The starting design is a nanobody directed at cobalt-precorrin-6A reductase, and the prediction finds no settled way for it to sit on the enzyme. Every structure and outcome here is computed, not measured at the bench.

Target sequence: MHVLILGGTTEARVLAGLLHPRTRVTSSLAGRVATPRLPAGEVRIGGFGGAEGLAEWVREHAVDAVIDATHPFAERISFNAARAAATAHVPLLALRRPGWVPGDGDDWRDVGSLEEAAAALDGLGERVFLTTGRMGLAAFAGRPERFLVRSVDAPEAPMPAHTEVLLDRGPFTLDGERDLLARHRIDVLVTKDSGGAATAPKLTAAREAGIPVVVVRRPPVPEGVPTATTPDRAAEWAAERAAERARQP

Starting nanobody: QVQLQESGGGLVQAGGSLRLSCAASGTVSGIDAMGWYRQAPGKERELVASIDIGGSTNYADSVKGRFTISRDNAKNTVYLQMNSLKPEDTAVYYCAVARTVSEDGDTYIAYWGQGTQVTVSS

A model of the two together, with the target as the first chain:
Amino acid sequence: MHVLILGGTTEARVLAGLLHPRTRVTSSLAGRVATPRLPAGEVRIGGFGGAEGLAEWVREHAVDAVIDATHPFAERISFNAARAAATAHVPLLALRRPGWVPGDGDDWRDVGSLEEAAAALDGLGERVFLTTGRMGLAAFAGRPERFLVRSVDAPEAPMPAHTEVLLDRGPFTLDGERDLLARHRIDVLVTKDSGGAATAPKLTAAREAGIPVVVVRRPPVPEGVPTATTPDRAAEWAAERAAERARQP
Amino acid sequence: QVQLQESGGGLVQAGGSLRLSCAASGTVSGIDAMGWYRQAPGKERELVASIDIGGSTNYADSVKGRFTISRDNAKNTVYLQMNSLKPEDTAVYYCAVARTVSEDGDTYIAYWGQGTQVTVSS
Repeated sequence: MHVLILGGTTEARVLAGLLHPRTRVTSSLAGRVATPRLPAGEVRIGGFGGAEGLAEWVREHAVDAVIDATHPFAERISFNAARAAATAHVPLLALRRPGWVPGDGDDWRDVGSLEEAAAALDGLGERVFLTTGRMGLAAFAGRPERFLVRSVDAPEAPMPAHTEVLLDRGPFTLDGERDLLARHRIDVLVTKDSGGAATAPKLTAAREAGIPVVVVRRPPVPEGVPTATTPDRAAEWAAERAAERARQP
Repeated sequence: QVQLQESGGGLVQAGGSLRLSCAASGTVSGIDAMGWYRQAPGKERELVASIDIGGSTNYADSVKGRFTISRDNAKNTVYLQMNSLKPEDTAVYYCAVARTVSEDGDTYIAYWGQGTQVTVSS
């Protein structure tokens, strides 16, 4: 059985390790990956040429199942995977870590885009902590507030007039986030709903400080595509597909 | 932009040894994992060995006990010591690095060397 993992996440790397070597695994990495470690098994690099190219690759390499383990915000590749799997007549699963869930004391404002996030700042705060990545700052460029932008690489222009950049790859701790919010007198946090444990401490610190959080919603998983929230469940799904194939002539 | 310079490939008899090295230059801040993949004719690239900035290693089962990965963080260089080489180790060996590019730790850029040929004759 041959499984294609659309990868680049920690979940994808873990899944490759659970399947390899008993199951033949190819991980697709499209120039940007979301895991700090390189996956076990086979790797292919580069785009597929859209849904048609992906379907062709699946047929040519005798792929038996596809697991879309891309970042939750990778909407285009997930859409292409759904179309390709349908065209190539192979099963598809979306592996998505759970989104963050608000708890008691959280003051969250859910929005559908970065542009909506920028508009949501009206009357909400004066000192904004942006944790939405290096891309998309243009949505905030016209805003008068004071921005602290945390990213691994320097963000691209255009940027807000009052921007301070903090280059930091983590790890992020609760104490570190408490200190950062206090030192910069942050009164609004803006984040995408990545659901990752590595960056969850910022949400806890904001709750403790009574700071409102603007949360950008994930795009939905494509219609009709089943979802698993853990690598273990995705590996079980793959084993179920292997058992189904073994019963068919 | 990260540039990778590989060296140390070549032709060797079975049972011999080679040492590969790969030096990273350019935008080297945020390099986290470094490693080696290999590609035999007609196959996809497969992981041989990787090492993270803290020194934790991962090896393909086919090379455990024979290959050793190490890194020099001051020089941004990764090494692969290959001992007890077998004809099935014949492949193009690619240096790979993963560099963190997002605050949430979710996004990395993978950079690849041009590859170096390793040929093990019987």

Numbering is sequential along each chain, not by an antibody scheme. Residues belong to the nanobody unless marked as the target's.

## Candidate 1

A33V+G35A+V101T comes out behind the starting design in the prediction. It enlarges two small CDR1 residues and adds a hydroxyl in CDR3, but neither design docks reliably, so contacts cannot explain the loss.

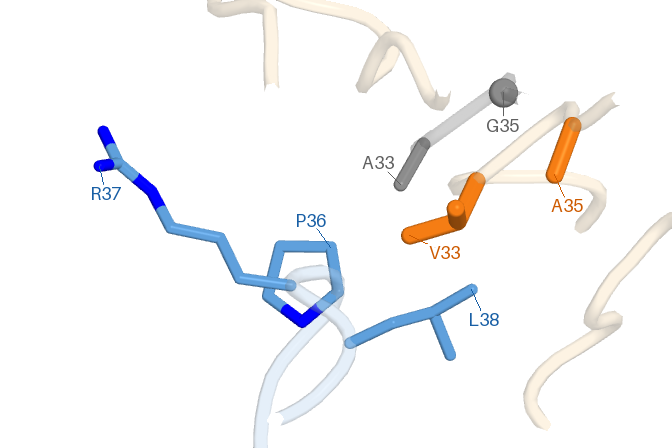
A33V and G35A with target Pro36, Arg37 and Leu38, showing old side chains in gray, new ones in orange and the target's residues in blue. The close-ups each come from a single predicted structure, whose polar contacts are dashed; the text follows the consensus of the predictions, so the two can differ.

## Candidate 2

G30Q+R99Y+T100E is predicted to bind more weakly than the start. CDR1 loses a flexible glycine and CDR3 becomes more negative, still without a dependable pose to interpret.

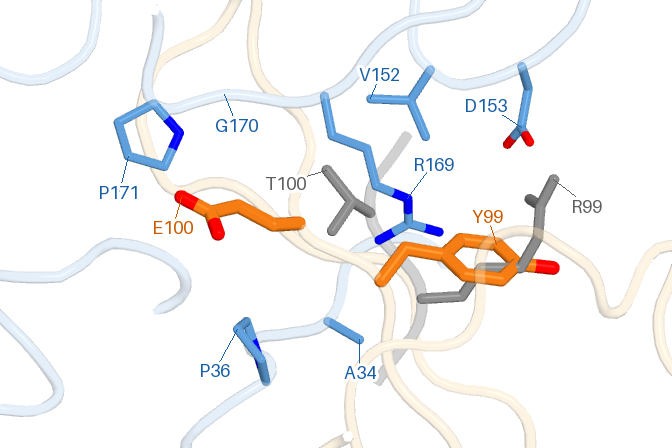
R99Y and T100E with target Pro36, Asp153 and Arg169.

## Candidate 3

D32G+G105A+Y108G+I109L is predicted to boost binding greatly and becomes the current lead. The nanobody now has a defined position. In CDR3, Gly108 forms a backbone-to-backbone hydrogen bond with target Val33, and Leu109 rests against target Arg32. Gly32 and Ala105 only graze target Pro36 and Thr35, respectively.

Removing the bulky tyrosine may let CDR3 lie close along this target loop, though no single mutation can take the credit.

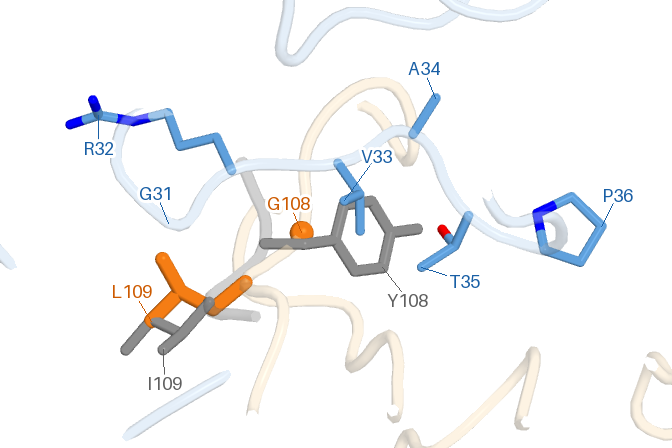
Y108G and I109L with the target stretch from Gly31 to Pro36.

## Candidate 4

S29F+D106G+G108Y+A110I is predicted to bind far worse than the current lead. The larger side chains do find packing: Phe29 on target Asp168 and Arg169, Tyr108 along target Val33 to Pro36, and Ile110 on target Leu38.

However, Gly106 trades the aspartate's salt bridge to target Arg97 and hydrogen bond to target Thr10 for a backbone bond with target Thr35. Hydrogen bonds from residue 110, Glu44 and Thr100 to target Gly31, His61 and Thr35, respectively, also disappear. Extra packing apparently cannot replace these polar links.

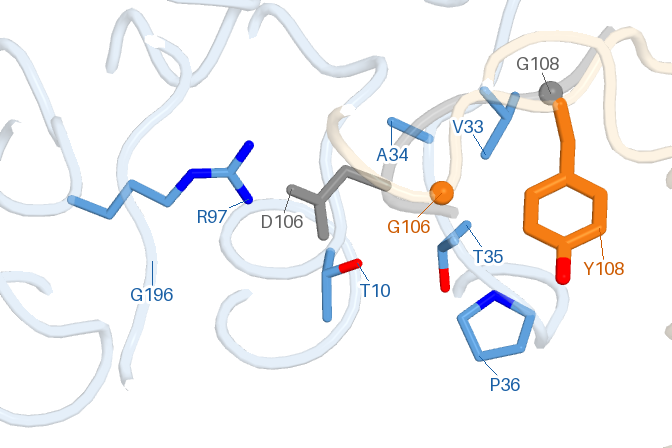
G108Y and D106G with target Thr10, Val33, Thr35 and Arg97.

## Candidate 5

With D52P+G108A, the design falls far behind in the prediction and loses its defined pose. Asp52 only brushes target Pro36 in the lead, while Gly108 bonds to target Val33. Proline could distort CDR2, or alanine could disfavor a backbone shape that glycine allows.

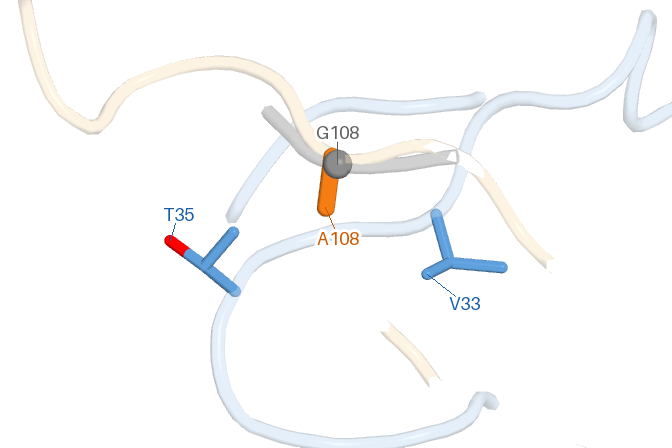
G108A with target Val33 and Thr35.

## Candidate 6

G30R+N58W+A110W is predicted to diminish binding sharply, leaving no reliable placement. In the lead, Gly30 skims target Arg169, Asn58 has no consistent partner, and Ala110 sits against target Val33 while bonding to the backbone of target Gly31. Tryptophan may be too large for that close approach.

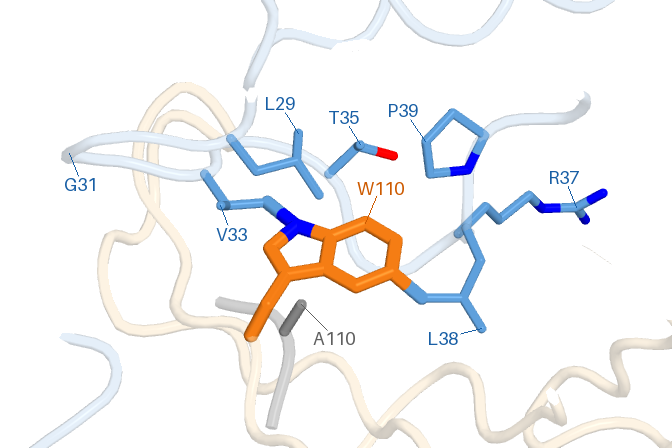
A110W with target Gly31, Val33 and Leu38.

## Candidate 7

S29R+G32A+D106P+T107N is predicted to bind much more weakly. Pro106 has no carboxylate to engage target Arg97 and Thr10. Ala33 and Ala110 also lose their backbone bonds to target Pro36 and Gly31, suggesting a disturbance beyond the mutated sites. New packing, including Arg29 on target Leu167 and Ala32 on target Pro36, does not appear to compensate.

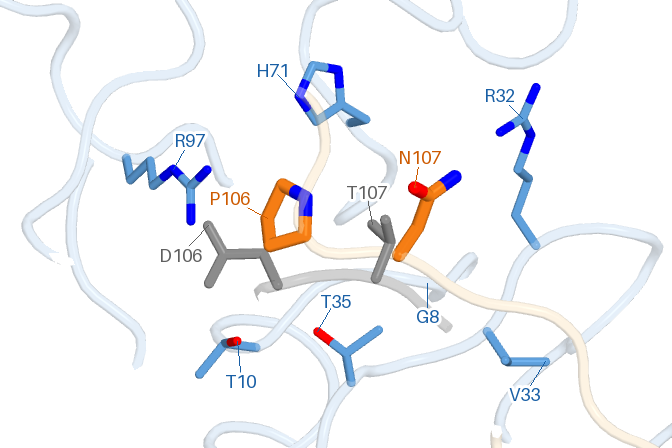
D106P and T107N with target Thr10, His71 and Arg97.

## Candidate 8

The prediction puts A33R+S102G+L109K far behind, with no trustworthy pose. In the lead, Ala33 nestles against target Pro36 and Arg37, Leu109 lies on target Arg32, and Ser102 hardly reaches target Val152. Placing long, positive side chains beside target arginines plausibly causes both crowding and repulsion.

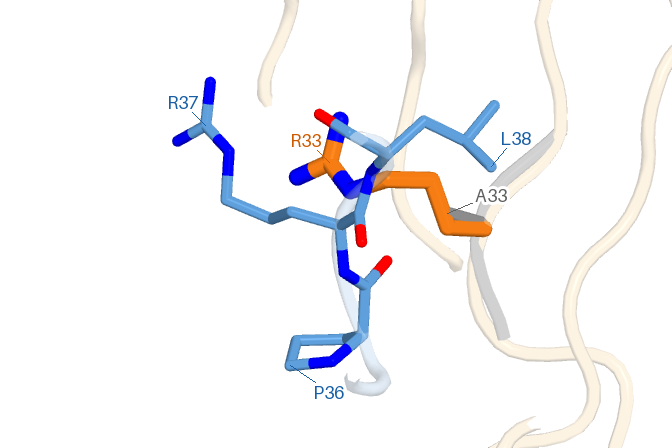
A33R laid onto the earlier design's pose, with target Pro36, Arg37 and Leu38.

## Candidate 9

I53R+E103N is predicted to bind more tightly, and both mutations join the current lead. Position 103 gives up salt bridges with target Arg150 and Lys202. Instead, the asparagine hydrogen-bonds to the backbone of target Ser151 and Asp168 while staying against target Phe172.

A neutral amide may be easier to bury here than a carboxylate. Position 53 has no persistent contact before or after, though an indirect contribution remains possible.

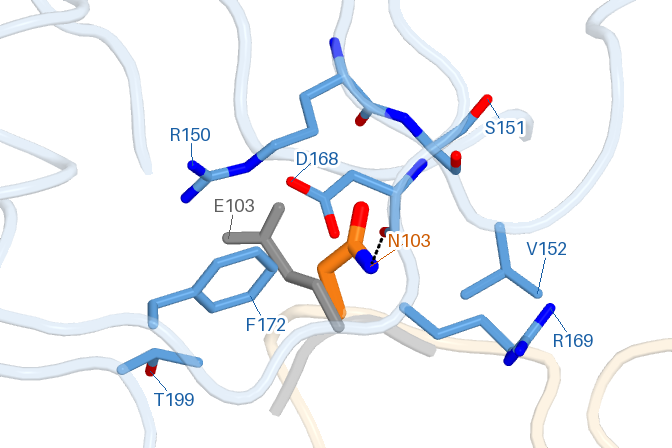
E103N with target Arg150, Ser151, Asp168 and Phe172.

## Candidate 10

N103Y+T107S+L109I comes out ahead in the prediction and takes over as the current lead. Tyr103 exchanges the asparagine's hydrogen bonds for packing on target Gly170, Pro171 and Phe172, a surface that should suit an aromatic ring. Ser107 and Ile109, like their predecessors, make only glancing contacts.

Meanwhile, Asp104 gains a salt bridge with target Arg150, although it nears the negative target Glu177, and Ala110 stops packing against target Val33. The ring contact and new salt bridge may together outweigh those costs.

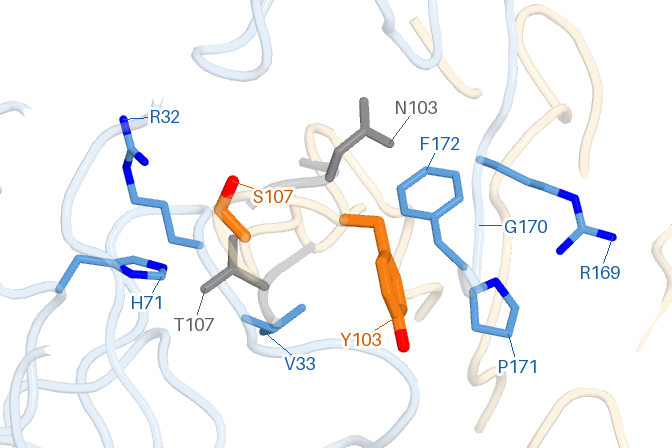
N103Y and T107S with target Val33, Gly170, Pro171 and Phe172.

## Candidate 11

G35K+D104V+S107K+I109M is predicted to bind much worse, and its placement becomes uncertain. Valine cannot reproduce the salt bridges from Asp104 to target Arg150 and Lys202. The lysines also put bulk and charge where small residues skirt the hydrophobic target Leu38 and Val33. Either effect could contribute.

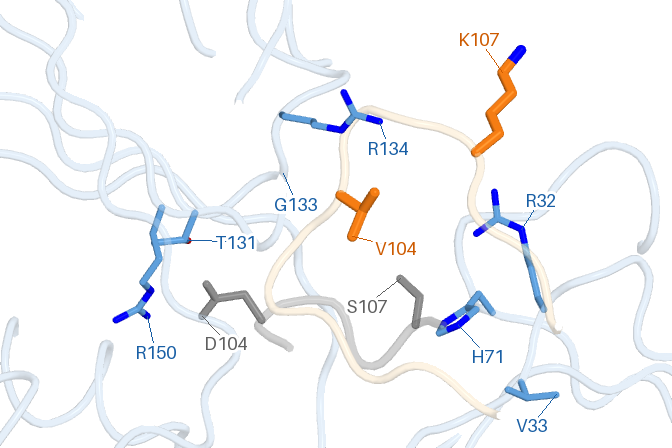
D104V and S107K laid onto the earlier design's pose, with target Val33, Thr131 and Arg150.

## Candidate 12

G30D+R99A+A105S+A110N lands far behind the current lead in the prediction. Ala99 forfeits the arginine's salt bridge with target Asp153, and Asn110 makes only loose contacts in place of the backbone bond to target Gly31. These losses seem likelier causes than positions 30 and 105, which touch the target lightly either way.

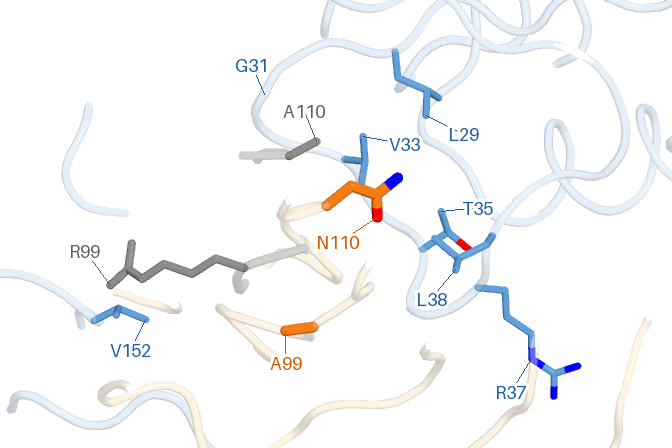
A110N and R99A with target Gly31, Val33 and Val152.

## Candidate 13

Y103E+G108Y is predicted to diminish binding severely, and no convincing pose remains. It removes the ring that lies on target Pro171 and Phe172 and adds bulk beside target Val33. Glu103 and Tyr108 occur together in candidate 4, which does dock, so neither simply forbids the pose.

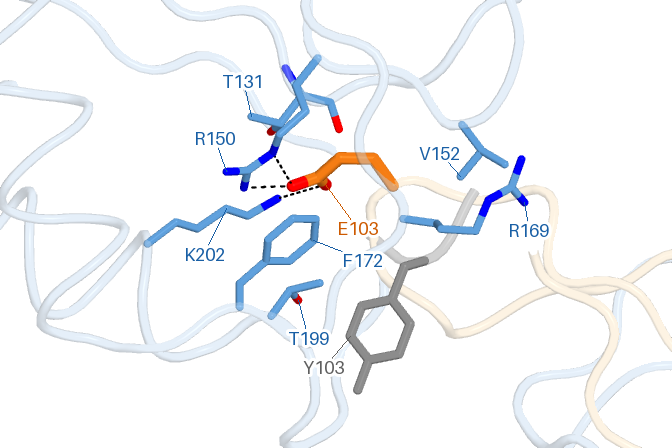
Y103E with target Arg150, Phe172 and Lys202.

## Candidate 14

S29F+V101T is predicted to bind far more weakly and no longer docks reliably. In the lead, both original residues graze target Val152, and Ser29 also brushes target Arg169. Such faint contacts do not explain so large a loss.

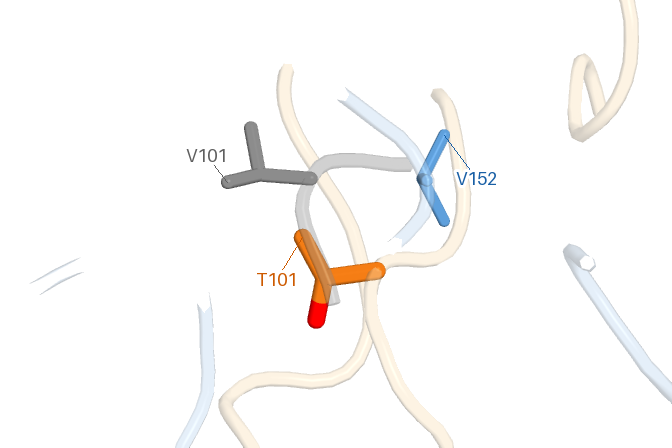
V101T with target Val152.

## What this target wants

The best design is candidate 10, predicted to bind far better than the start. It carries D32G+I53R+E103Y+G105A+T107S+Y108G, with position 109 back to isoleucine.

Final nanobody: QVQLQESGGGLVQAGGSLRLSCAASGTVSGIGAMGWYRQAPGKERELVASIDRGGSTNYADSVKGRFTISRDNAKNTVYLQMNSLKPEDTAVYYCAVARTVSYDADSGIAYWGQGTQVTVSS

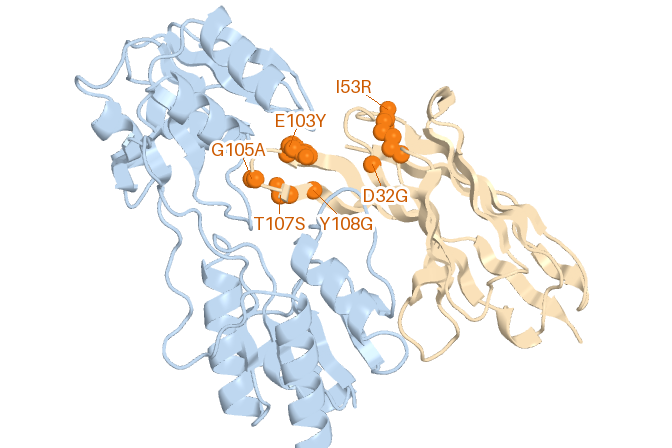
The final complex, with the target in pale blue, the nanobody in pale orange and side chains that differ from the start as orange spheres.

The predictions favor small residues where backbones meet: Ala33, Gly108 and Ala110 bond to target Pro36, Val33 and Gly31, respectively. They also favor an aromatic ring at 103 against target Pro171 and Phe172. Complementary CDR3 charges surround it, pairing Arg99 with target Asp153, Asp104 with target Arg150 and Lys202, and Asp106 with target Arg97. In CDR2, Asp52 pairs with target Arg37.

The unmutated framework supplies a hydrophobic face, with Tyr37, Leu47 and Trp112 covering target Leu38, Ala40, Val43 and Ile45. Glu44 and Arg45 add hydrogen bonds to target His61 and Val43.

Because mutations always come in groups here, individual preferences are inferences. Still, the predictions argue against bulk at 33, 108 or 110, added positive charge beside target Arg32 and Arg37, and removing the charges at 99, 104 or 106, even when new packing appears elsewhere.